# Mutating a minibinder against a hydrogenase maturation protease

The target is a hydrogenase maturation protease from an unclassified Planctomycetota bacterium.

Target sequence: MASRVVIVGVGNPLARDEGLGPRAIAVLKRRGLPDGVKAIDAGTDLLAAIPDLEGAERAVLIDAVQAGCEAGTIHRLTLDELLRKAAGGSDWRSAHDLTVVAAVRLAEAAGTPLPPTVVFGVEPGEVGLGEGLTPAVEAALDELVETVLAEVGAAG

Starting binder: SLTREEIRADILFLLIEALTNFVDTAKQRGIFSEEEIERKLKEVFEKYEELIGEYDNKESVRSAIKFLREMKDELIDDLRAN

Modelled complex:
Amino acid sequence: MASRVVIVGVGNPLARDEGLGPRAIAVLKRRGLPDGVKAIDAGTDLLAAIPDLEGAERAVLIDAVQAGCEAGTIHRLTLDELLRKAAGGSDWRSAHDLTVVAAVRLAEAAGTPLPPTVVFGVEPGEVGLGEGLTPAVEAALDELVETVLAEVGAAG
Amino acid sequence: SLTREEIRADILFLLIEALTNFVDTAKQRGIFSEEEIERKLKEVFEKYEELIGEYDNKESVRSAIKFLREMKDELIDDLRAN
């Protein structure tokens, strides 16, 4: 039975602030989710998680996104906007952001496109080997989670 | 839609990510000699080069995704065996 909304967190918990996505999923699960909402920790393998989005009316993707803003800044963009930025700009050349774009594009080419998807990206402070979020990104978690819960509760 | 070249590049990029994670984990755990790591990388890239397809239908793209999944599983199994 398909969920109405699926929230997917992507990232690498062993790479400092790139662990933001999985961490946000853990917080969402602890708070409890509304009926019809599912949260998935995809880790670094978004492509393997895409089948779990089949049948959903919409999805929310949580990821660390480097857009040149201060660490901890929360960005909201549609998946289509993310894909357009990747096609047209070099700002999206970090390996992690390109990993997400590649997975989405391959899934579409394979005939399993994502439902309408909103991306919440958090500006990282530090990336690279190491566990734990930097203080700036850690401080953004509560606001991020509240914003995501409002998004999935808004009319869909 | 994606071109054949874009699909190939996306597959390669995701494969390199998986290989990077494998190498980093192997080094962090102190397993596999440098020669063993190089041999594994060569094996994976040789299999990738055999994955030359038209990518003009959904089934050929799904086969490439299956290849990626199988390679990731094999890398994980290799790490667990040591």

All structures here are computed, and every effect on binding is a prediction that no experiment has tested.

## Glu17→Asn

Glu17, in the binder's first helix, hydrogen-bonds to target Thr99 and rests against it. For Glu17→Asn, the predicted binding verdict is favorable, and this variant becomes the running best.

Asn17 still touches Thr99 but now hydrogen-bonds to target Thr44. A short, neutral amide may fit between these threonines better than a carboxylate. Binder Leu14, Asp24 and Thr25 also gain contacts, while Ile65 loses one with target Leu47.

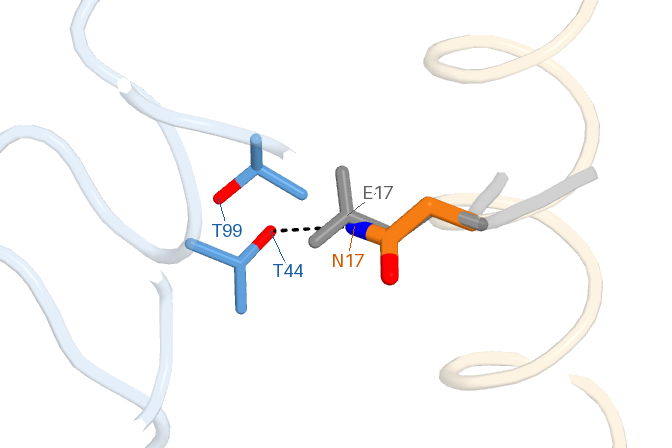
Glu17→Asn beside target Thr44 and Thr99, with the old side chain gray, the new one orange and target residues blue. The close-ups each come from a single predicted structure, whose polar contacts are dashed; the discussion ignores those that don't recur across predictions.

## Leu68→Pro

Leu68, in the binder's third helix, lies against target Leu47. The computed verdict on Leu68→Pro is a large loss.

Pro68 has no lasting contact, and binder Leu14 and Arg69 also let go of Leu47, although new hydrogen bonds form elsewhere. Proline lacks a backbone NH and probably distorts the helix.

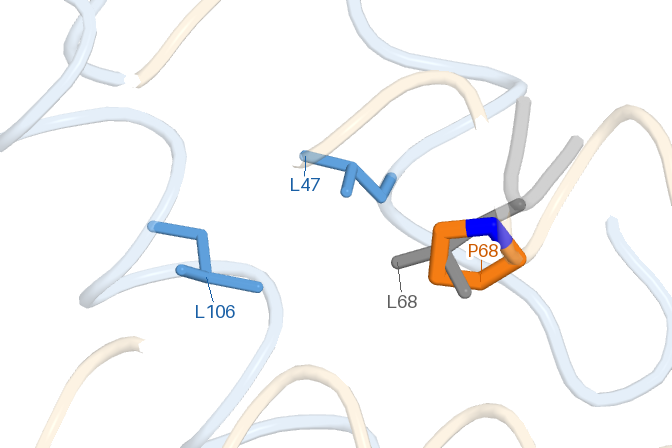
Leu68→Pro with target Leu47 and Leu106.

## Leu14→Phe

The binder's Leu14, in the first helix, meets target Leu47, Thr99 and Ala102. Under Leu14→Phe, predicted binding is severely impaired.

The ring keeps those partners and adds target Asp45, Ala103 and Leu106. However, binder Asn17 leaves Thr99, and Arg62 loses its hydrogen bond to target Ala110. The extra bulk probably shifts the binder, so touching more residues need not mean fitting better.

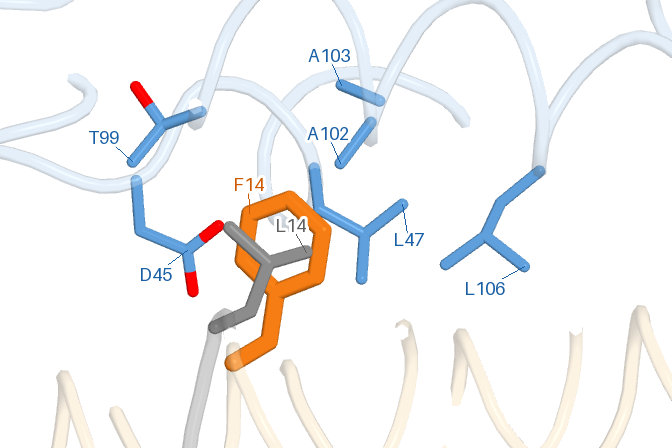
Leu14→Phe among target Asp45, Leu47, Thr99, Ala102, Ala103 and Leu106.

## Glu74→Asp

Glu74, in the binder's third helix, makes no sustained contact with the target. With Glu74→Asp, the modeled affinity stays about where it was, and the running best is unchanged.

Asp74 also stays clear of the target and keeps the charge, which likely explains the tolerance. Binder Asp24 and Gln28 lose touch with target Leu129 at little apparent cost.

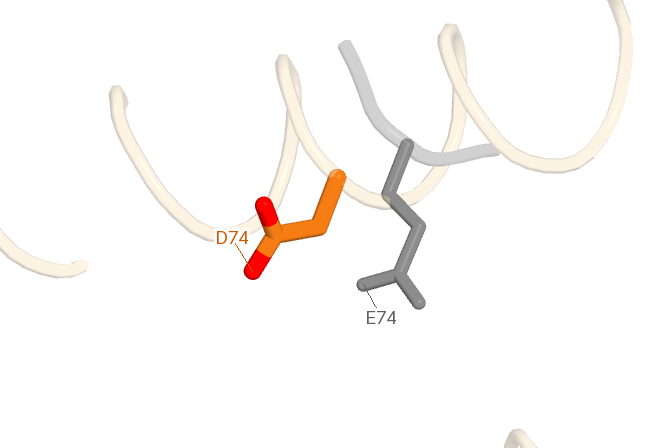
Glu74→Asp, with no target residue near enough to draw.

## Leu2→Phe, Ile11→Lys and Arg62→Glu

Binder Leu2, in the N-terminal loop, touches target Arg105, and Ile11, in the first helix, touches target Leu106. Arg62, in the third helix, forms a salt bridge with target Glu54 and both lies against target Ala110 and hydrogen-bonds to its backbone. Together, the mutations appear highly detrimental to predicted binding.

No reliable bound arrangement emerges. Placing lysine against leucine and reversing the charge beside Glu54 are both plausible causes, but this variant cannot separate them.

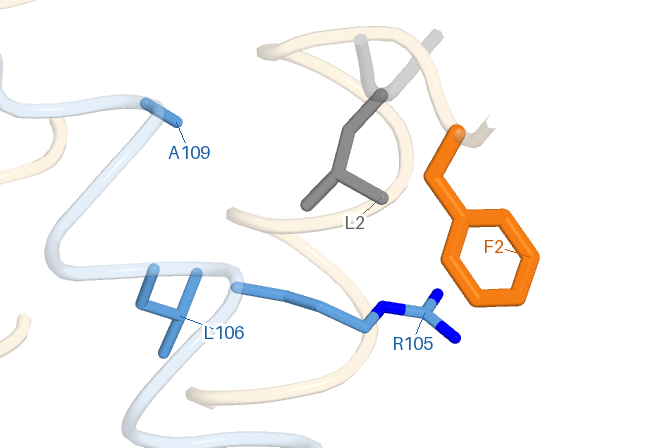
Leu2→Phe, overlaid on the earlier design's pose, with target Arg105, Leu106 and Ala109.

## Leu2→Trp, Phe13→His and Lys72→Gln

Binder Leu2 touches target Arg105, while Phe13, in the first helix, covers target Leu98 and Thr99. Lys72, in the third helix, forms a salt bridge with target Asp45 and a hydrogen bond to the backbone of target Ala42. Under these mutations, the computed affinity moves downward.

Trp2 reaches target Ala109 as well as Arg105, but His13 loses its hold and Gln72 only grazes Asp45. The lost hydrophobic contact and salt bridge may together outweigh anything tryptophan adds.

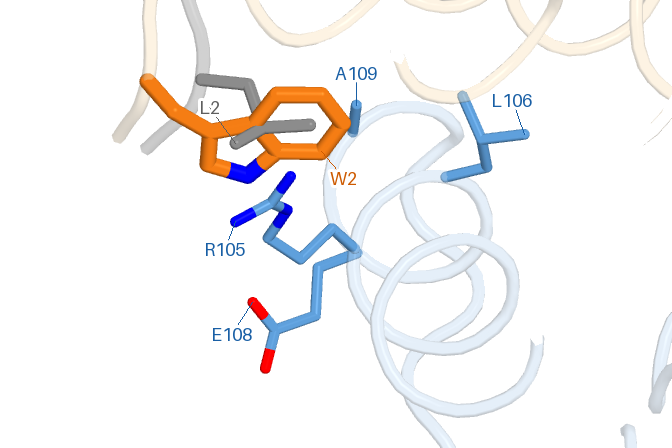
Leu2→Trp with target Arg105, Leu106, Glu108 and Ala109.

## Asp10→His, Thr25→Lys and Lys72→Arg

In the binder's first helix, Asp10 pairs with target Arg105 and touches target Ala102 and Leu106, while Thr25 meets the target's Leu14. Binder Lys72 holds target Asp45 and Ala42. For this combination, the predicted verdict is strongly unfavorable.

The binder cannot be placed with confidence. His10 gives up the negative charge facing Arg105, and Lys25 brings a charge toward a leucine. Either could hurt, and even the conservative Arg72 cannot be cleared.

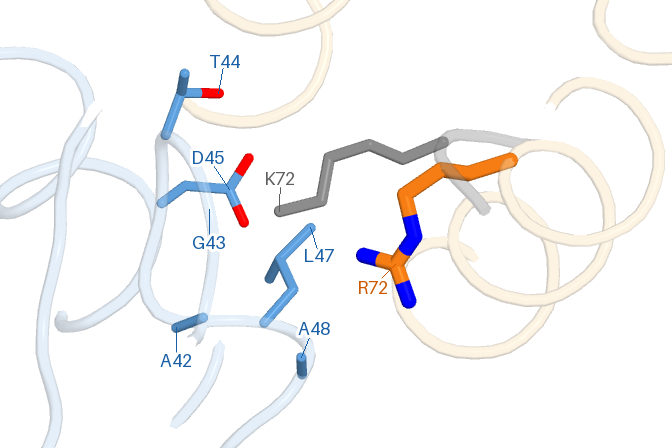
Lys72→Arg, overlaid on the earlier design's pose, near target Ala42, Thr44, Asp45 and Leu47.

## Phe13→Trp, Thr25→Ile and Ile65→Tyr

Binder Phe13 covers target Leu98 and Thr99, Thr25 meets target Leu14, and Ile65, in the third helix, touches target Leu106. The computed verdict on these mutations is a heavy loss.

The modeled complex is too uncertain to read for contacts. Every replacement is larger than the original, so crowding is a reasonable guess, though no single position can be blamed.

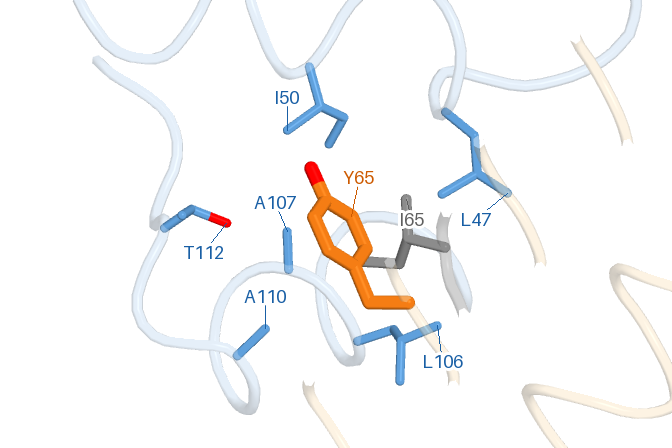
Ile65→Tyr near target Leu47, Ile50, Leu106 and Ala110.

## Ile11→Met, Leu14→Phe and Asp24→Phe

Along the binder's first helix, Ile11 touches target Leu106, Leu14 meets target Leu47, Thr99 and Ala102, and Asp24 lies against target Leu129. Under these mutations, binding is predicted to be badly impaired.

No dependable pose results. Phe14 was already very costly alone and could account for this, leaving the effects of Met11 and Phe24 unknown.

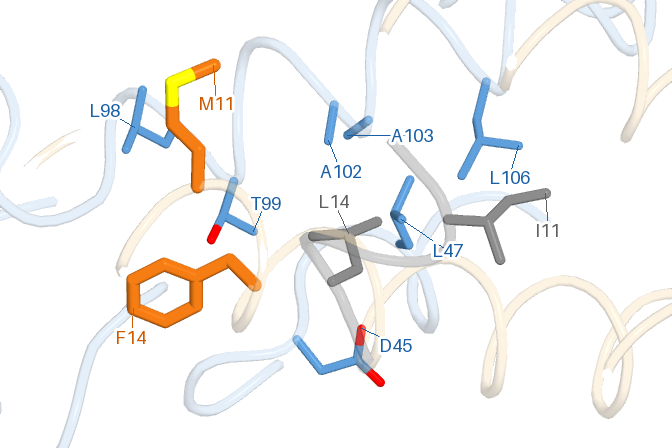
Leu14→Phe and Ile11→Met near target Leu47, Thr99, Ala102 and Leu106.

## Arg62→Glu

Binder Arg62, which links target Glu54 and Ala110, now changes alone. With Arg62→Glu, the predicted affinity falls sharply.

Again the binder finds no convincing placement. Glutamate removes the positive charge and probably repels Glu54. This mutation could by itself explain the earlier result with Phe2 and Lys11.

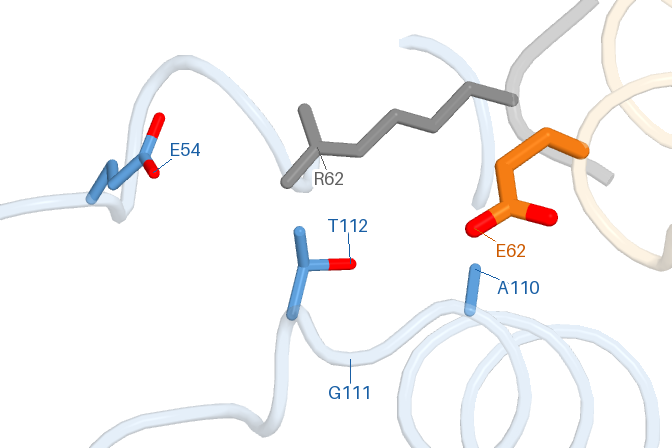
Arg62→Glu with target Glu54, Ala110, Gly111 and Thr112.

## Val61→Tyr

Val61, in the binder's third helix, rests on target Ala109 and Ala110. Val61→Tyr appears beneficial to modeled binding and joins Asn17 in the running best.

Tyr61 keeps both alanines and extends to target Leu106. Their small side chains probably leave room for a broad ring to cover more nonpolar surface. Binder Arg69 also gains a hydrogen bond to the backbone of target Leu47, while Asp10, Leu14 and Asp24 give up some packing.

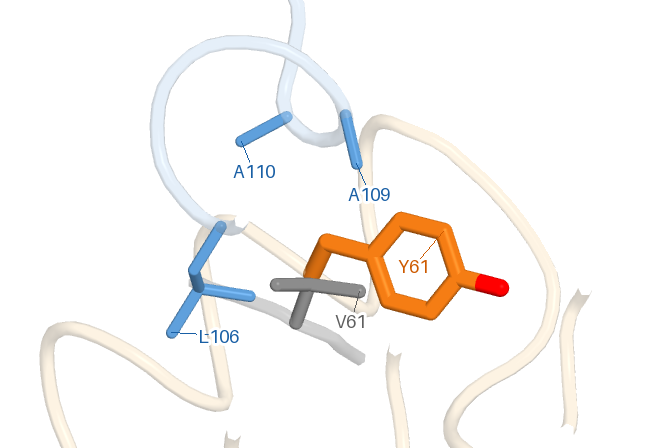
Val61→Tyr with target Leu106, Ala109 and Ala110.

## Phe13→Asn

Binder Phe13 lies over target Leu98 and Thr99. Under Phe13→Asn, the predicted affinity moves downward.

Asn13 makes no persistent contact, and new contacts from binder Leu14 to target Asp45 and Leu47 do not compensate. Histidine also lost contact here, suggesting that this patch needs a nonpolar partner of about phenylalanine's size.

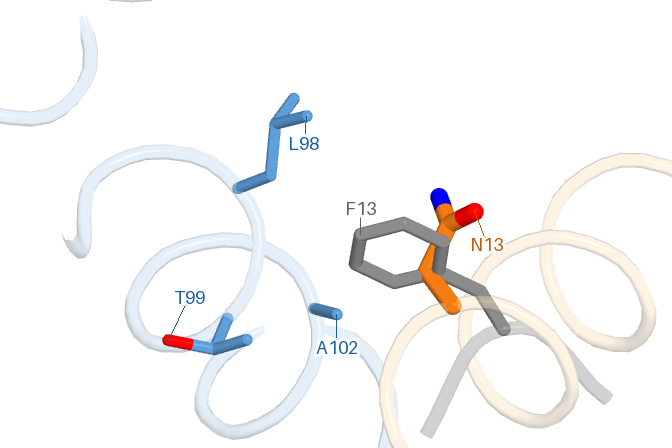
Phe13→Asn with target Leu98, Thr99 and Ala102.

## Arg62→Lys

In the current running best, binder Arg62 lies against target Ala110 and hydrogen-bonds to its backbone. For Arg62→Lys, the predicted binding verdict is roughly neutral, and arginine is retained.

Lys62 keeps the packing without the hydrogen bond. That bond therefore seems dispensable as long as the side chain remains long and positive.

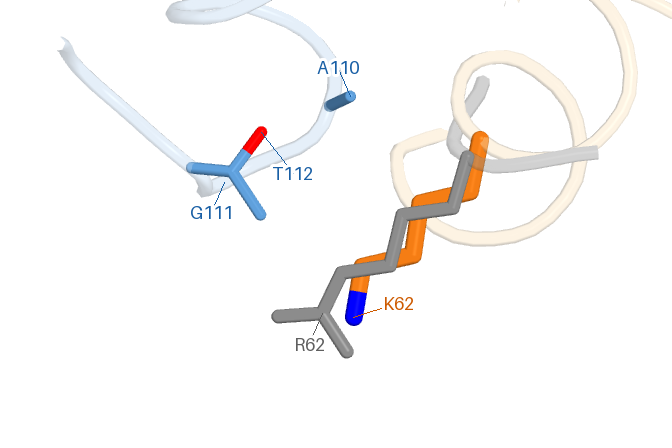
Arg62→Lys with target Ala110, Gly111 and Thr112.

## Phe32→Ala

Phe32 sits in a binder loop and has no regular contact with the target. The computed verdict on Phe32→Ala is a large loss.

The complex no longer has a trustworthy pose, which interface contacts do not explain. The ring may support the binder's own fold and hold its helices in position.

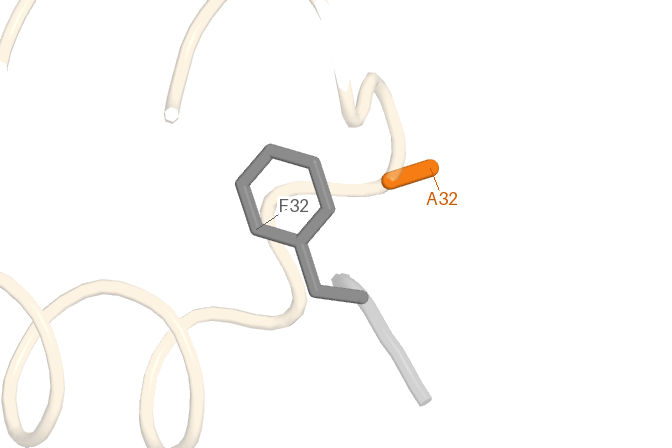
Phe32→Ala, overlaid on the earlier design's pose, with no target residue close enough to show.

## Ala18→Ser, Gln28→Tyr and Lys58→Pro

In the binder's first helix, Ala18 makes no stable contact and Gln28 only brushes target Leu14 and Leu129. Lys58, in the third helix, touches target Ala110 and Gly111. With these mutations, predicted binding is improved, and all three enter the running best.

Tyr28 settles against both leucines, Ser18 grazes target Asp45, and Pro58 keeps only Ala110. Binder Leu14 regains target Leu47. Aromatic packing at position 28 is an appealing explanation, but the credit belongs to the set. Pro58 lies near the start of its helix, where proline is generally easier to accommodate than in the middle.

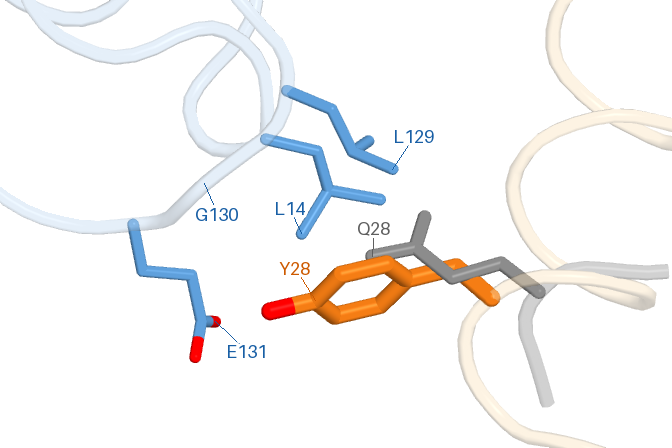
Gln28→Tyr with target Leu14, Leu129, Gly130 and Glu131.

## Arg62→Thr

Binder Arg62 still rests on target Ala110 and bonds to its backbone. With Arg62→Thr, the expected affinity falls steeply.

Thr62 scarcely reaches Ala110, binder Pro58 loses that residue too, and binder Leu14 leaves target Leu47. Threonine is short and uncharged, so alongside glutamate and lysine this suggests a need for both reach and positive charge.

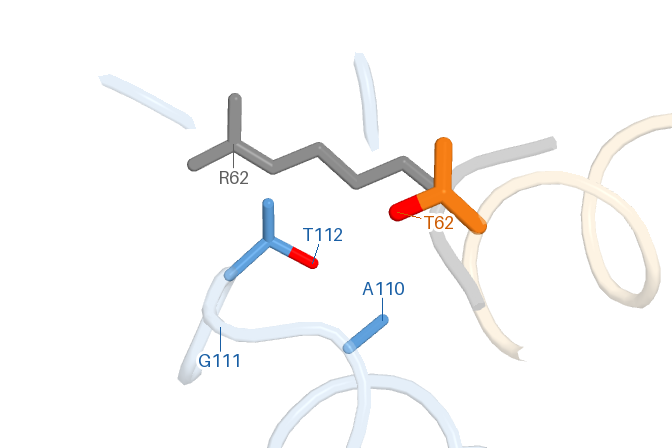
Arg62→Thr with target Ala110, Gly111 and Thr112.

## Ile65→Leu

Binder Ile65 now contacts target Ile50 and Leu106. Ile65→Leu appears largely inconsequential for predicted binding and is not carried forward.

Leu65 keeps both partners, although binder Arg69 loses its hydrogen bond to target Leu47. The site seems to accept either aliphatic shape at this size.

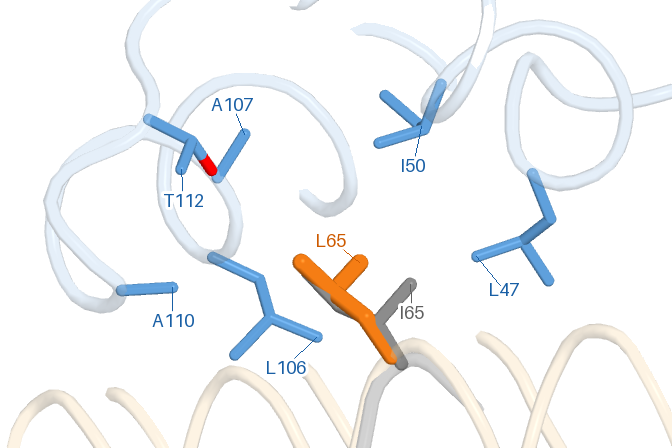
Ile65→Leu near target Leu47, Ile50, Leu106 and Ala110.

## What this target wants from a binder

The best design overall carries Glu17→Asn, Ala18→Ser, Gln28→Tyr, Lys58→Pro and Val61→Tyr. It is predicted to bind far better than the starting binder, with a confidently modeled interface.

Final binder: SLTREEIRADILFLLINSLTNFVDTAKYRGIFSEEEIERKLKEVFEKYEELIGEYDNPESYRSAIKFLREMKDELIDDLRAN

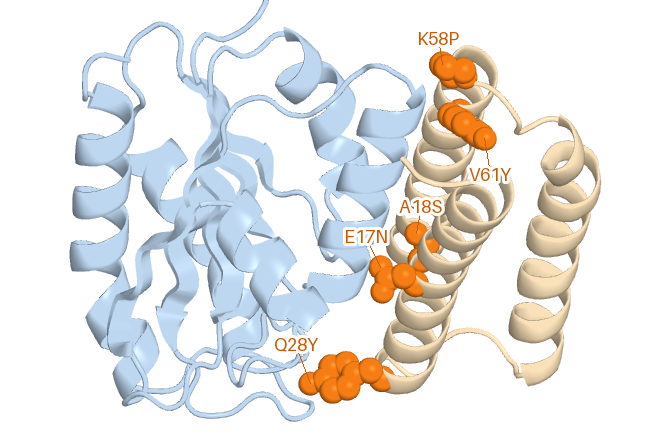
The final complex, with the target pale blue, the binder pale orange and side chains that differ from the start as orange spheres.

The predictions favor well-fitted nonpolar side chains on the binder's first and third helices. These include Phe13 over target Leu98 and Thr99, Leu14 among target Leu47, Thr99, Ala102 and Ala103, and Leu68 against target Leu47. Position 65 accepts isoleucine or leucine against target Ile50 and Leu106. There is room for tyrosine at 61, over target Leu106, Ala109 and Ala110, and apparently at 28, against target Leu14 and Leu129.

Among polar residues, the models favor asparagine at 17, bonding to target Thr44, and arginine or lysine at 62, beside target Ala110. The salt bridges from binder Asp10 to target Arg105 and from binder Lys72 to target Asp45 look worth keeping, though neither was changed alone.

The predictions argue against phenylalanine at 14, a small polar residue at 13, an acidic or short side chain at 62, and proline at 68. They also argue against trimming binder Phe32, even though it makes no steady contact with the target.